The target was a bacterial protein containing a DUF2019 domain. Its binding site was a largely helical surface, with adjoining loops and the tail of the chain, where methionines and aromatic rings lay among polar groups.

The target's sequence was: MKRVKLRNLSVEQLVQLFADLSVQQDMAMMAMLQGDINKLYWKIEAVEDELKARPGDQRSALLPLYNHKNMQVRLKAAHATLALQPQTARAQLEAIAASGWQPQAGDAGMSLLSLDRGIYKPK

The starting design, an 89-residue minibinder, was: DEYKEILKFIEEEAQEAKKIIKEELKKSKNKERKKKLLKFYAVNEKFLDIIVFASDDDDLDDDLAHFLLFQARQFYSFIYLFLSNDDEQ

Predicted complex (target, then binder):
Amino acid sequence: MKRVKLRNLSVEQLVQLFADLSVQQDMAMMAMLQGDINKLYWKIEAVEDELKARPGDQRSALLPLYNHKNMQVRLKAAHATLALQPQTARAQLEAIAASGWQPQAGDAGMSLLSLDRGIYKPK
Amino acid sequence: DEYKEILKFIEEEAQEAKKIIKEELKKSKNKERKKKLLKFYAVNEKFLDIIVFASDDDDLDDDLAHFLLFQARQFYSFIYLFLSNDDEQ
């Protein structure tokens, strides 16, 4: 059985994988499957790291996901782009926080608080 | 040094959540609500325990600290959502 390596995926495939993993994480959160939530956190991080390692830092390719139908995808995309476009990503977090869509609105609110206090420093 | 500030932020959230959960336990007459509150309290105490262990660990890195921050945001989002629902008796 052939193992798929992130290095072999196109930027477009990595963006789709990022969205798919984020949807799975939303479903795991709704099902309260903490082990799966945690595993998906690191899988999503690995996709972000691969995009970051690509020439020119290809995390900017996640920006269209701000308009994804799933709120977890929107939230993860905002976090993943904070270092590249701080104002744009912050505005997205503010929009998610104001949406009232839980639990992502609460998560976004706490992210904004941690950013304002200088605690969370995106890389 | 960043991870220490992250741990302090999480500890402050955990102490505030502990206070709120205790007050809600005193007020609630609903057996199912109290059961959920006690479960939230137990998980919150595990966060406080993790902070104690992490504070003694010289090898804590930023990736682990950011993961702990994610876990805290996820957990407290669910608690505050639960608490924002009106508690009917």

Every structure here was a computer model, and effects on binding were predicted from those models rather than measured. Each variant was built from, and compared with, the best binder so far, called the working design.

The first variant changed histidine 66 to aspartate and glutamine 74 to lysine in the binder's third helix. The histidine had rested on the target's Tyr120, while the glutamine had hydrogen-bonded to its Gln34 and touched Ile37. Predicted affinity was lower than that of the starting design. The lysine kept its predecessor's contacts and reached the target's Met29, but the aspartate only grazed Tyr120, so lost ring packing may have been the cost.

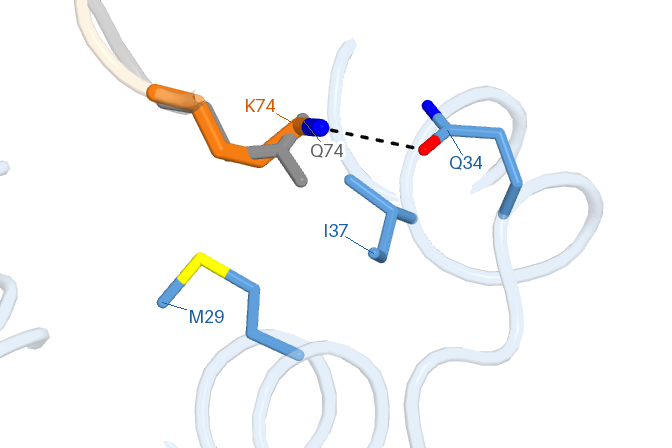
Glutamine 74 to lysine is shown by Met29, Gln34 and Ile37, with the old side chain gray, the new one orange and the target's residues blue. In every panel, a dashed line is a polar contact in that particular model; the text goes by what most predictions agree on, which may be fewer bonds.

The next swaps were phenylalanine 9 to alanine and phenylalanine 67 to arginine. The former ring, in the first helix, had covered the target's Leu113, Ser114 and Ile119; the latter had lain against its Asn38, Tyr41 and Trp42. The pair appeared to hurt modelled binding severely. No reliable complex emerged, plausibly because both patches had lost a hydrophobic partner.

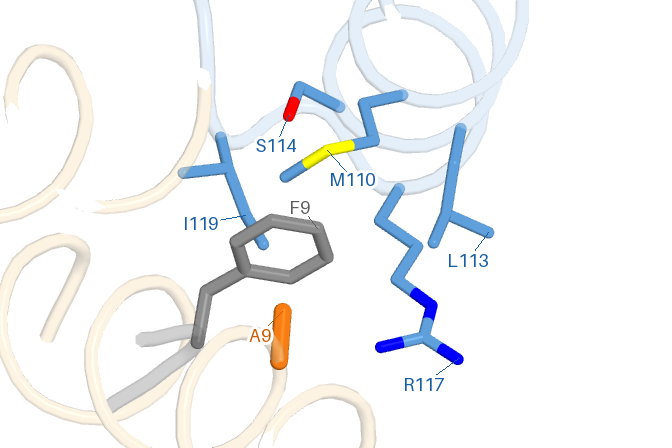
Phenylalanine 9 to alanine is shown with the target's Leu113, Ser114 and Ile119.

Another variant combined isoleucine 10 to valine, phenylalanine 67 to methionine, serine 77 to glycine and phenylalanine 78 to valine. The isoleucine had no steady target contact, and residue 67 lay on the Tyr41 patch. The serine had touched the target's Gly106 and hydrogen-bonded to the Asp107 backbone, while residue 78 met Met29 and Pro103. With these swaps, the target was predicted to find a much tighter partner, and all four entered the working design. The binder's Met67 and Val78 preserved the old contacts, Gly77 scarcely touched anything, and its second helix gained contact with the target's Met32. Smaller side chains may have let the binder settle closer, though no single swap could be credited.

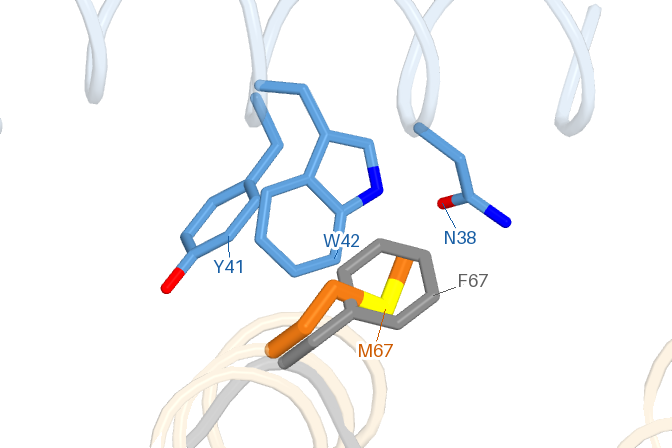
Phenylalanine 67 to methionine is shown against the target's Asn38, Tyr41 and Trp42.

Glutamate 13 to arginine was then paired with glycine 77 to isoleucine. The glutamate had packed on the target's Met110, and the glycine had skimmed Gln102, Pro103, Gly106 and Asp107. Computed binding deteriorated sharply. The isoleucine packed on the target's Pro103, Gly106 and Met110, but the arginine barely reached Met110, and the binder's Phe9 lost much of its patch. Bulk at position 77 may have wedged the partners apart.

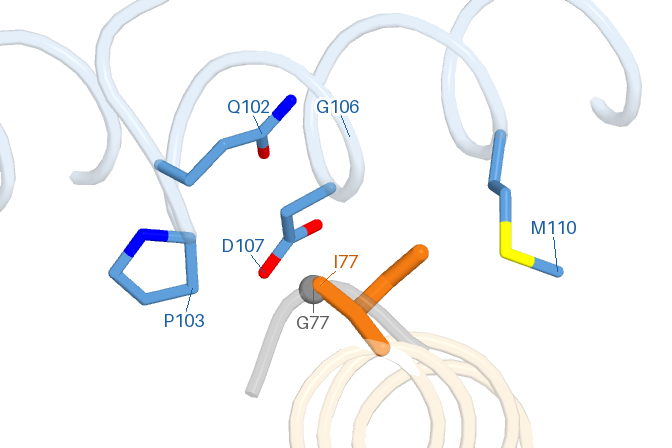
Glycine 77 to isoleucine is shown near the target's Pro103, Gly106 and Met110.

Arginine 73 to glutamate came with tyrosine 76 to phenylalanine. The arginine had formed a salt bridge with the target's Asp107, hydrogen-bonded to His79 and packed on Met110 and Ser111; the tyrosine had touched Gly106 and Met110. The pair was predicted to be highly detrimental to binding. The complex could not be modelled with confidence. Placing a negative charge opposite Asp107 seemed a likelier cause than removing a hydroxyl.

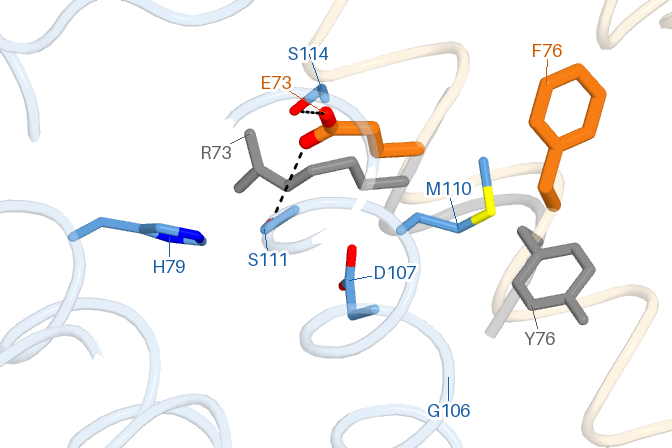
Arginine 73 to glutamate and tyrosine 76 to phenylalanine are shown with the target's His79, Asp107 and Met110.

One variant joined phenylalanine 40 to isoleucine, alanine 72 to phenylalanine, glutamine 74 to arginine and tyrosine 76 to methionine. The old residues had, respectively, packed on the target's Met32, grazed Met110, engaged Gln34 and Ile37, and covered Gly106 and Met110. For this binder, the combination hindered predicted binding. The new ring reached Met110 and new salt bridges formed elsewhere, but the second helix let go of the target's Met32 and Gln34, and the arginine left Ile37. Those losses apparently outweighed the gains.

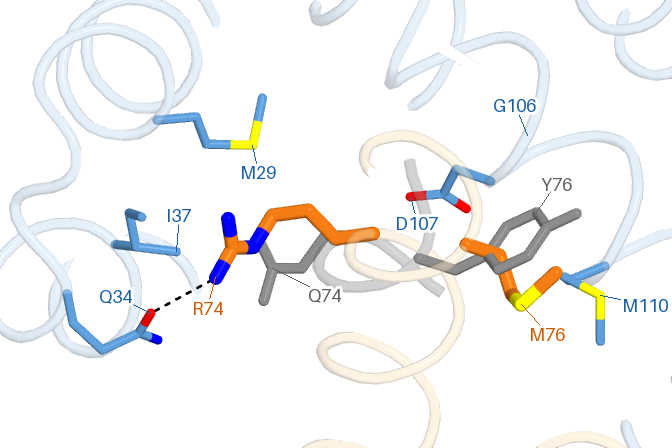
Glutamine 74 to arginine and tyrosine 76 to methionine are shown by the target's Met29, Gln34, Ile37 and Met110.

Next came glutamate 13 to proline, histidine 66 to arginine, alanine 72 to isoleucine and glycine 77 to lysine. Residues 13 and 72 had bordered the target's Met110, the histidine had met Tyr120, and the glycine had faced Gly106. Modelled affinity seemed far lower than the working design's. No trustworthy arrangement was found; proline could have disrupted the first helix, and lysine could have crowded position 77.

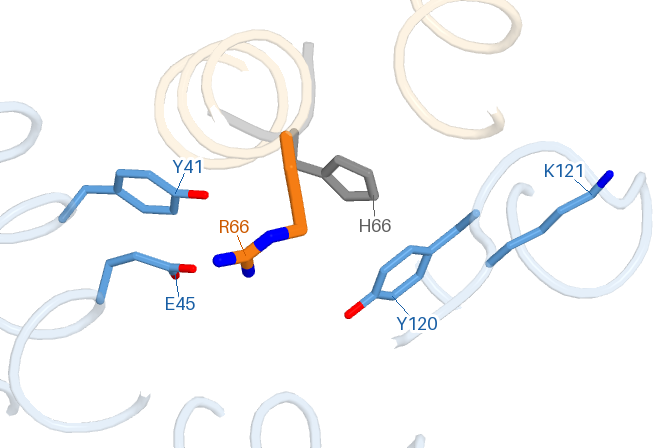
Histidine 66 to arginine is laid onto the earlier design's pose, near the target's Tyr41, Glu45 and Tyr120.

A further variant carried lysine 39 to leucine, glutamine 74 to tryptophan, tyrosine 76 to lysine and leucine 81 to histidine. The original lysine had hydrogen-bonded to the backbone of the target's Met32, and the original leucine had touched Met30 and Gln102. Residues 74 and 76 had engaged Gln34 and Met110. The set appeared to hurt computed binding. The tryptophan spread across the target's Met29, Met32, Gln34 and Ile37, and the histidine kept the old contacts, but the hydrogen bonds from positions 39 and 74 vanished. Broader packing seemingly did not repay them.

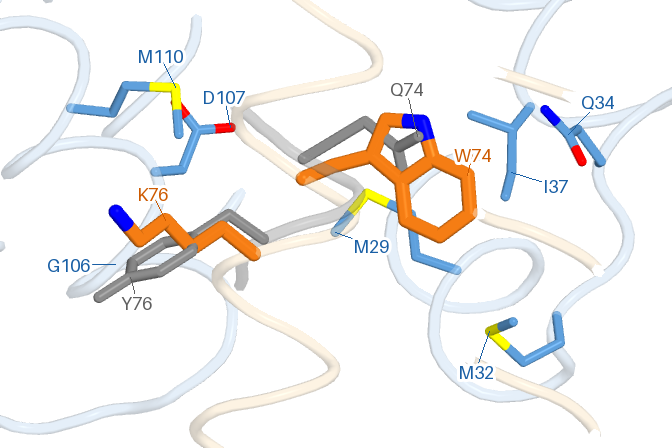
Glutamine 74 to tryptophan and tyrosine 76 to lysine are shown with the target's Met32, Gln34, Ile37 and Met110.

Glutamate 13 to glutamine and aspartate 63 to serine removed two negative charges. The glutamate had touched the target's Met110, and the aspartate had rested on Trp42, near the like-charged Glu45. The target was predicted to find an essentially unchanged partner, and the working design stayed as it was. Both replacements kept the packing, suggesting that neither charge mattered much.

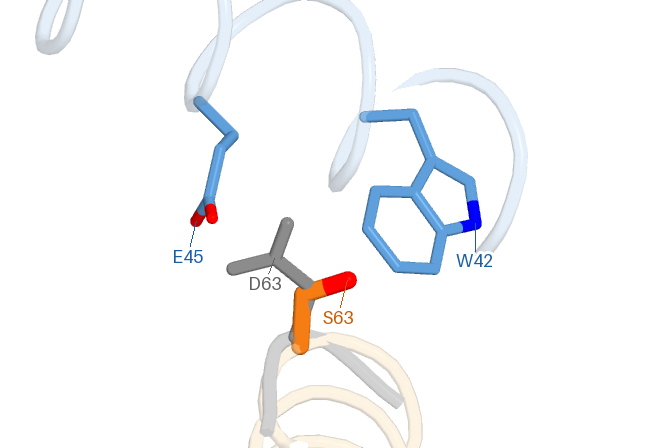
Aspartate 63 to serine is shown beside the target's Trp42 and Glu45.

Glutamate 2 to isoleucine accompanied glutamine 71 to tryptophan. The glutamate had only brushed the target's Lys121 and Lys123, whereas the glutamine had packed on Gln34 and hydrogen-bonded to Asn38. Predicted binding deteriorated greatly. The isoleucine found the target's Ile119, but the tryptophan lost the bond to Asn38, and the binder's Arg73 lost its bond to His79. The large ring may have shifted the third helix.

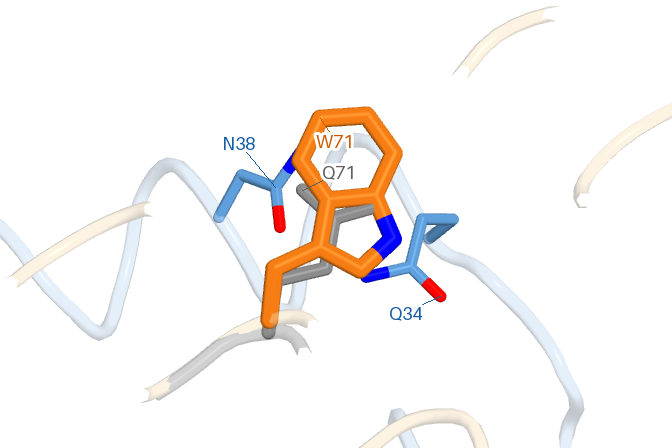
Glutamine 71 to tryptophan is shown with the target's Gln34 and Asn38.

Valine 43 to tyrosine and glycine 77 to tyrosine placed rings where small residues had touched the target's Gln34 and skimmed its Gly106. Modelling indicated that this was very detrimental to binding. It yielded no dependable complex, again consistent with little room at position 77, although either ring could have interfered.

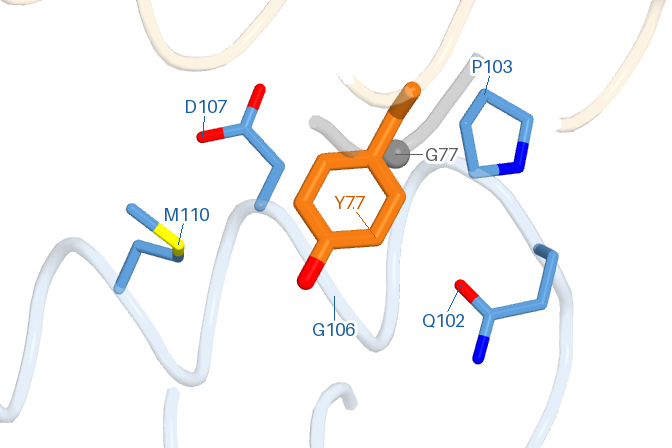
Glycine 77 to tyrosine is shown near the target's Pro103, Gly106 and Asp107.

Phenylalanine 40 to valine and aspartate 63 to threonine altered the residues lying on the target's Met32 and Trp42. These swaps hindered binding in the prediction. Both contacts survived, yet the binder's Val78 parted from the target's Met29 and Pro103. The local contacts did not explain that change.

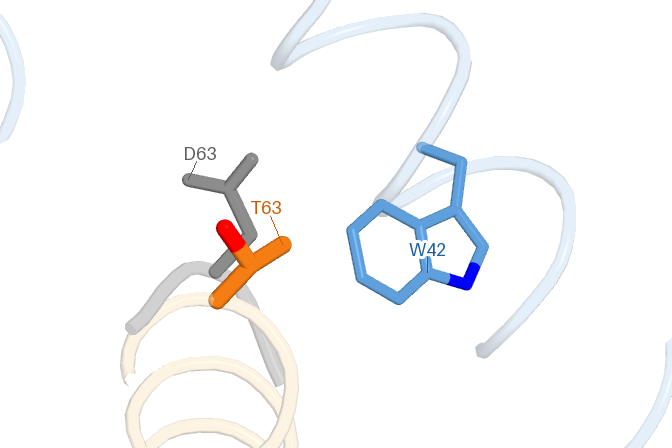
Aspartate 63 to threonine is shown against the target's Trp42.

Glutamate 13 to leucine, lysine 39 to leucine, aspartate 62 to leucine and phenylalanine 70 to tyrosine were tried together. The first two residues had met the target's Met110 and Met32, the aspartate had formed a salt bridge with Lys123, and the ring had sat among Gln25, Ile37 and Tyr41. Computed affinity was much lower. The leucines at 39 and 62 made no steady contact, and the tyrosine hydrogen-bonded to Gln25 but left Ile37. Lost polar links and poorer ring packing probably both contributed.

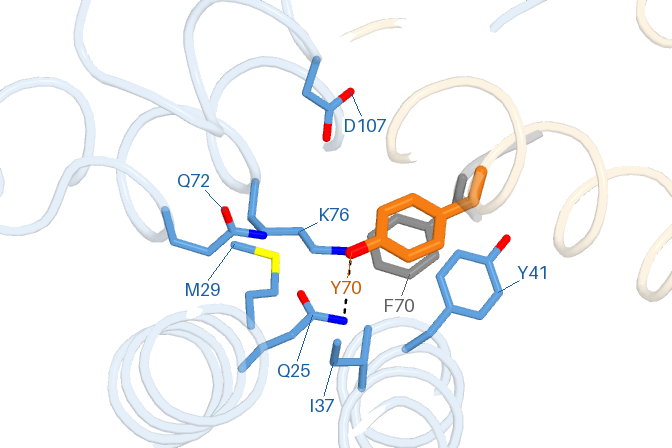
Phenylalanine 70 to tyrosine is shown among the target's Gln25, Ile37 and Tyr41.

Phenylalanine 9 to tryptophan was combined with tyrosine 80 to histidine. The phenylalanine had covered the target's Met110, Leu113, Ser114 and Ile119, and the tyrosine had touched Gln102. The pair appeared to help predicted binding, and both swaps joined the working design. The tryptophan exchanged Met110 for Arg117 and kept the rest, while the histidine barely reached Gln102. A broad indole suits an arginine neighbor, making it the likelier contributor, though it was not tested alone.

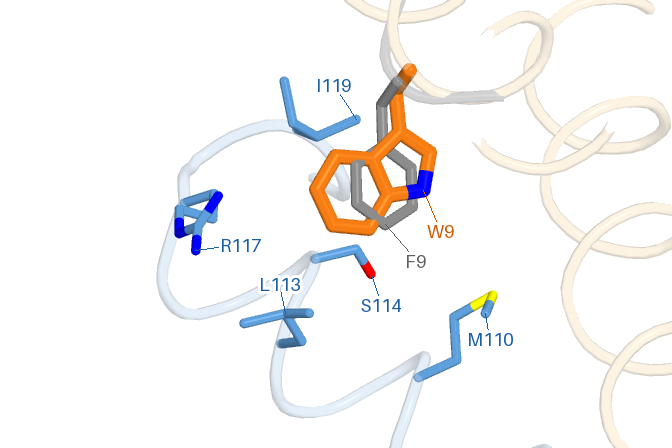
Phenylalanine 9 to tryptophan is shown with the target's Leu113, Ser114, Arg117 and Ile119.

The following variant had glutamate 13 to aspartate, phenylalanine 40 to valine, aspartate 62 to glutamate and phenylalanine 70 to leucine. The old residues had engaged the target's Met110, Met32, Lys123 and Tyr41, respectively. The target was expected to find this a far looser partner. The model gave no convincing placement, perhaps because removing two rings cost too much packing, even with the charges preserved.

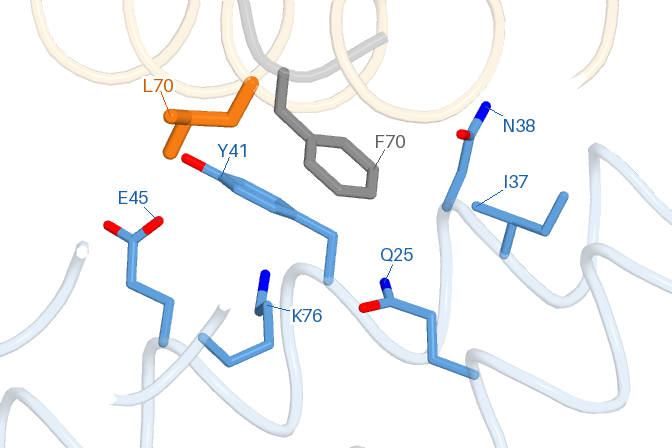
Phenylalanine 70 to leucine is laid onto the earlier design's pose, by the target's Gln25, Ile37 and Tyr41.

Aspartate 63 to serine, methionine 67 to phenylalanine, glutamine 74 to lysine and leucine 81 to tryptophan all fell in the third helix. The first two residues had shared the target's Trp42, the glutamine had held Gln34 and Ile37, and the leucine had touched Met30 and Gln102. Modelled binding deteriorated markedly. The serine hydrogen-bonded to Glu45 and the phenylalanine kept its patch, but the lysine left Gln34 and Ile37, and the new tryptophan left Met30. The binder's Trp9 also lost most of its packing, suggesting that the added bulk had tilted the binder.

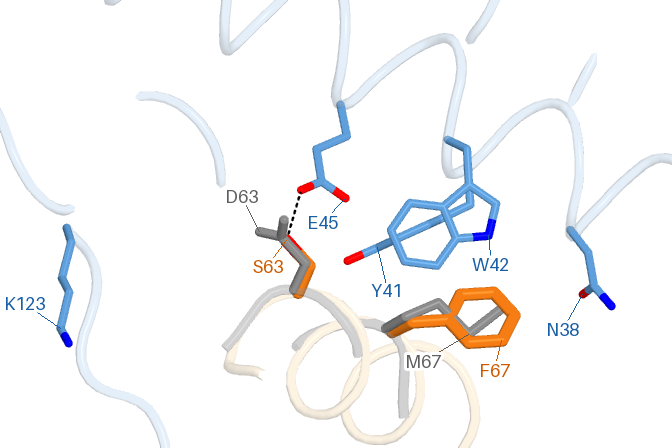
Methionine 67 to phenylalanine and aspartate 63 to serine are shown with the target's Tyr41, Trp42 and Glu45.

Phenylalanine 70 to tryptophan was grouped with arginine 73 to leucine, tyrosine 76 to arginine and leucine 81 to phenylalanine. The old residues had, in turn, packed on the target's Ile37 and Tyr41, bonded to Asp107 and His79, covered Gly106 and Met110, and touched Met30 and Gln102. The combination was predicted to be strongly detrimental to binding. Both new rings retained the earlier contacts, but Leu73 touched only Met110, which Arg76 barely reached. Leaving the target's Asp107 without its salt bridge was probably a major cost.

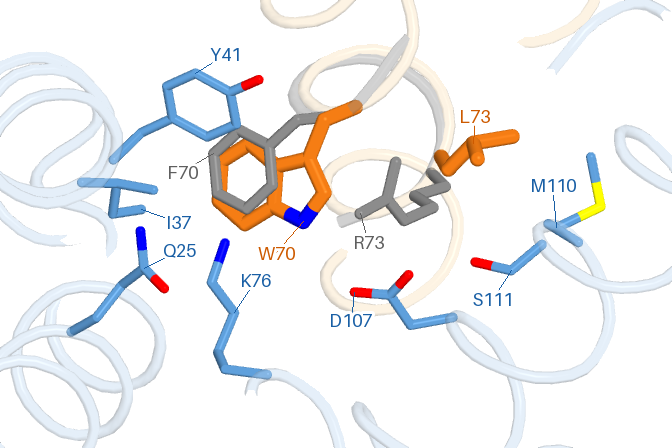
Phenylalanine 70 to tryptophan and arginine 73 to leucine are shown with the target's Ile37, Tyr41, Asp107 and Met110.

The best design overall therefore differed from the start by carrying Trp9, Val10, Met67, Gly77, Val78 and His80. It had a confidently modelled interface and was predicted to bind far better than the starting design.

Its sequence was: DEYKEILKWVEEEAQEAKKIIKEELKKSKNKERKKKLLKFYAVNEKFLDIIVFASDDDDLDDDLAHMLLFQARQFYGVIHLFLSNDDEQ

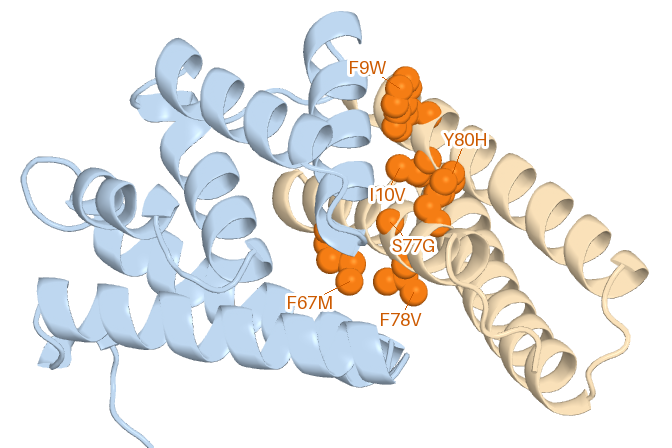
The final complex is shown with the target pale blue, the binder pale orange and the side chains that differ from the start as orange spheres.

The predictions favored a binder whose third helix carried the interface, although grouped swaps left each preference an inference. That helix offered Arg73 to the target's Asp107 and His79, Phe70 to its Ile37 and Tyr41, and a flexible, hydrophobic Met67 to its Tyr41 and Trp42. Neutral amides at binder positions 71 and 74 suited the target's Asn38 and Gln34, while His66 and Tyr76 covered its Tyr120 and Met110. At the flanks, the models favored a large aromatic residue at position 9 for the target's Leu113, Arg117 and Ile119, along with Lys39 and Phe40 for its Met32.

The changes to avoid were bulk at position 77, where glycine fared best, loss of the positive charge at 73, large or charged replacements for the glutamines, and removal of the rings at 9 and 70. Extra contact at one position was repeatedly accompanied by weaker predicted binding when packing or hydrogen bonds were lost elsewhere.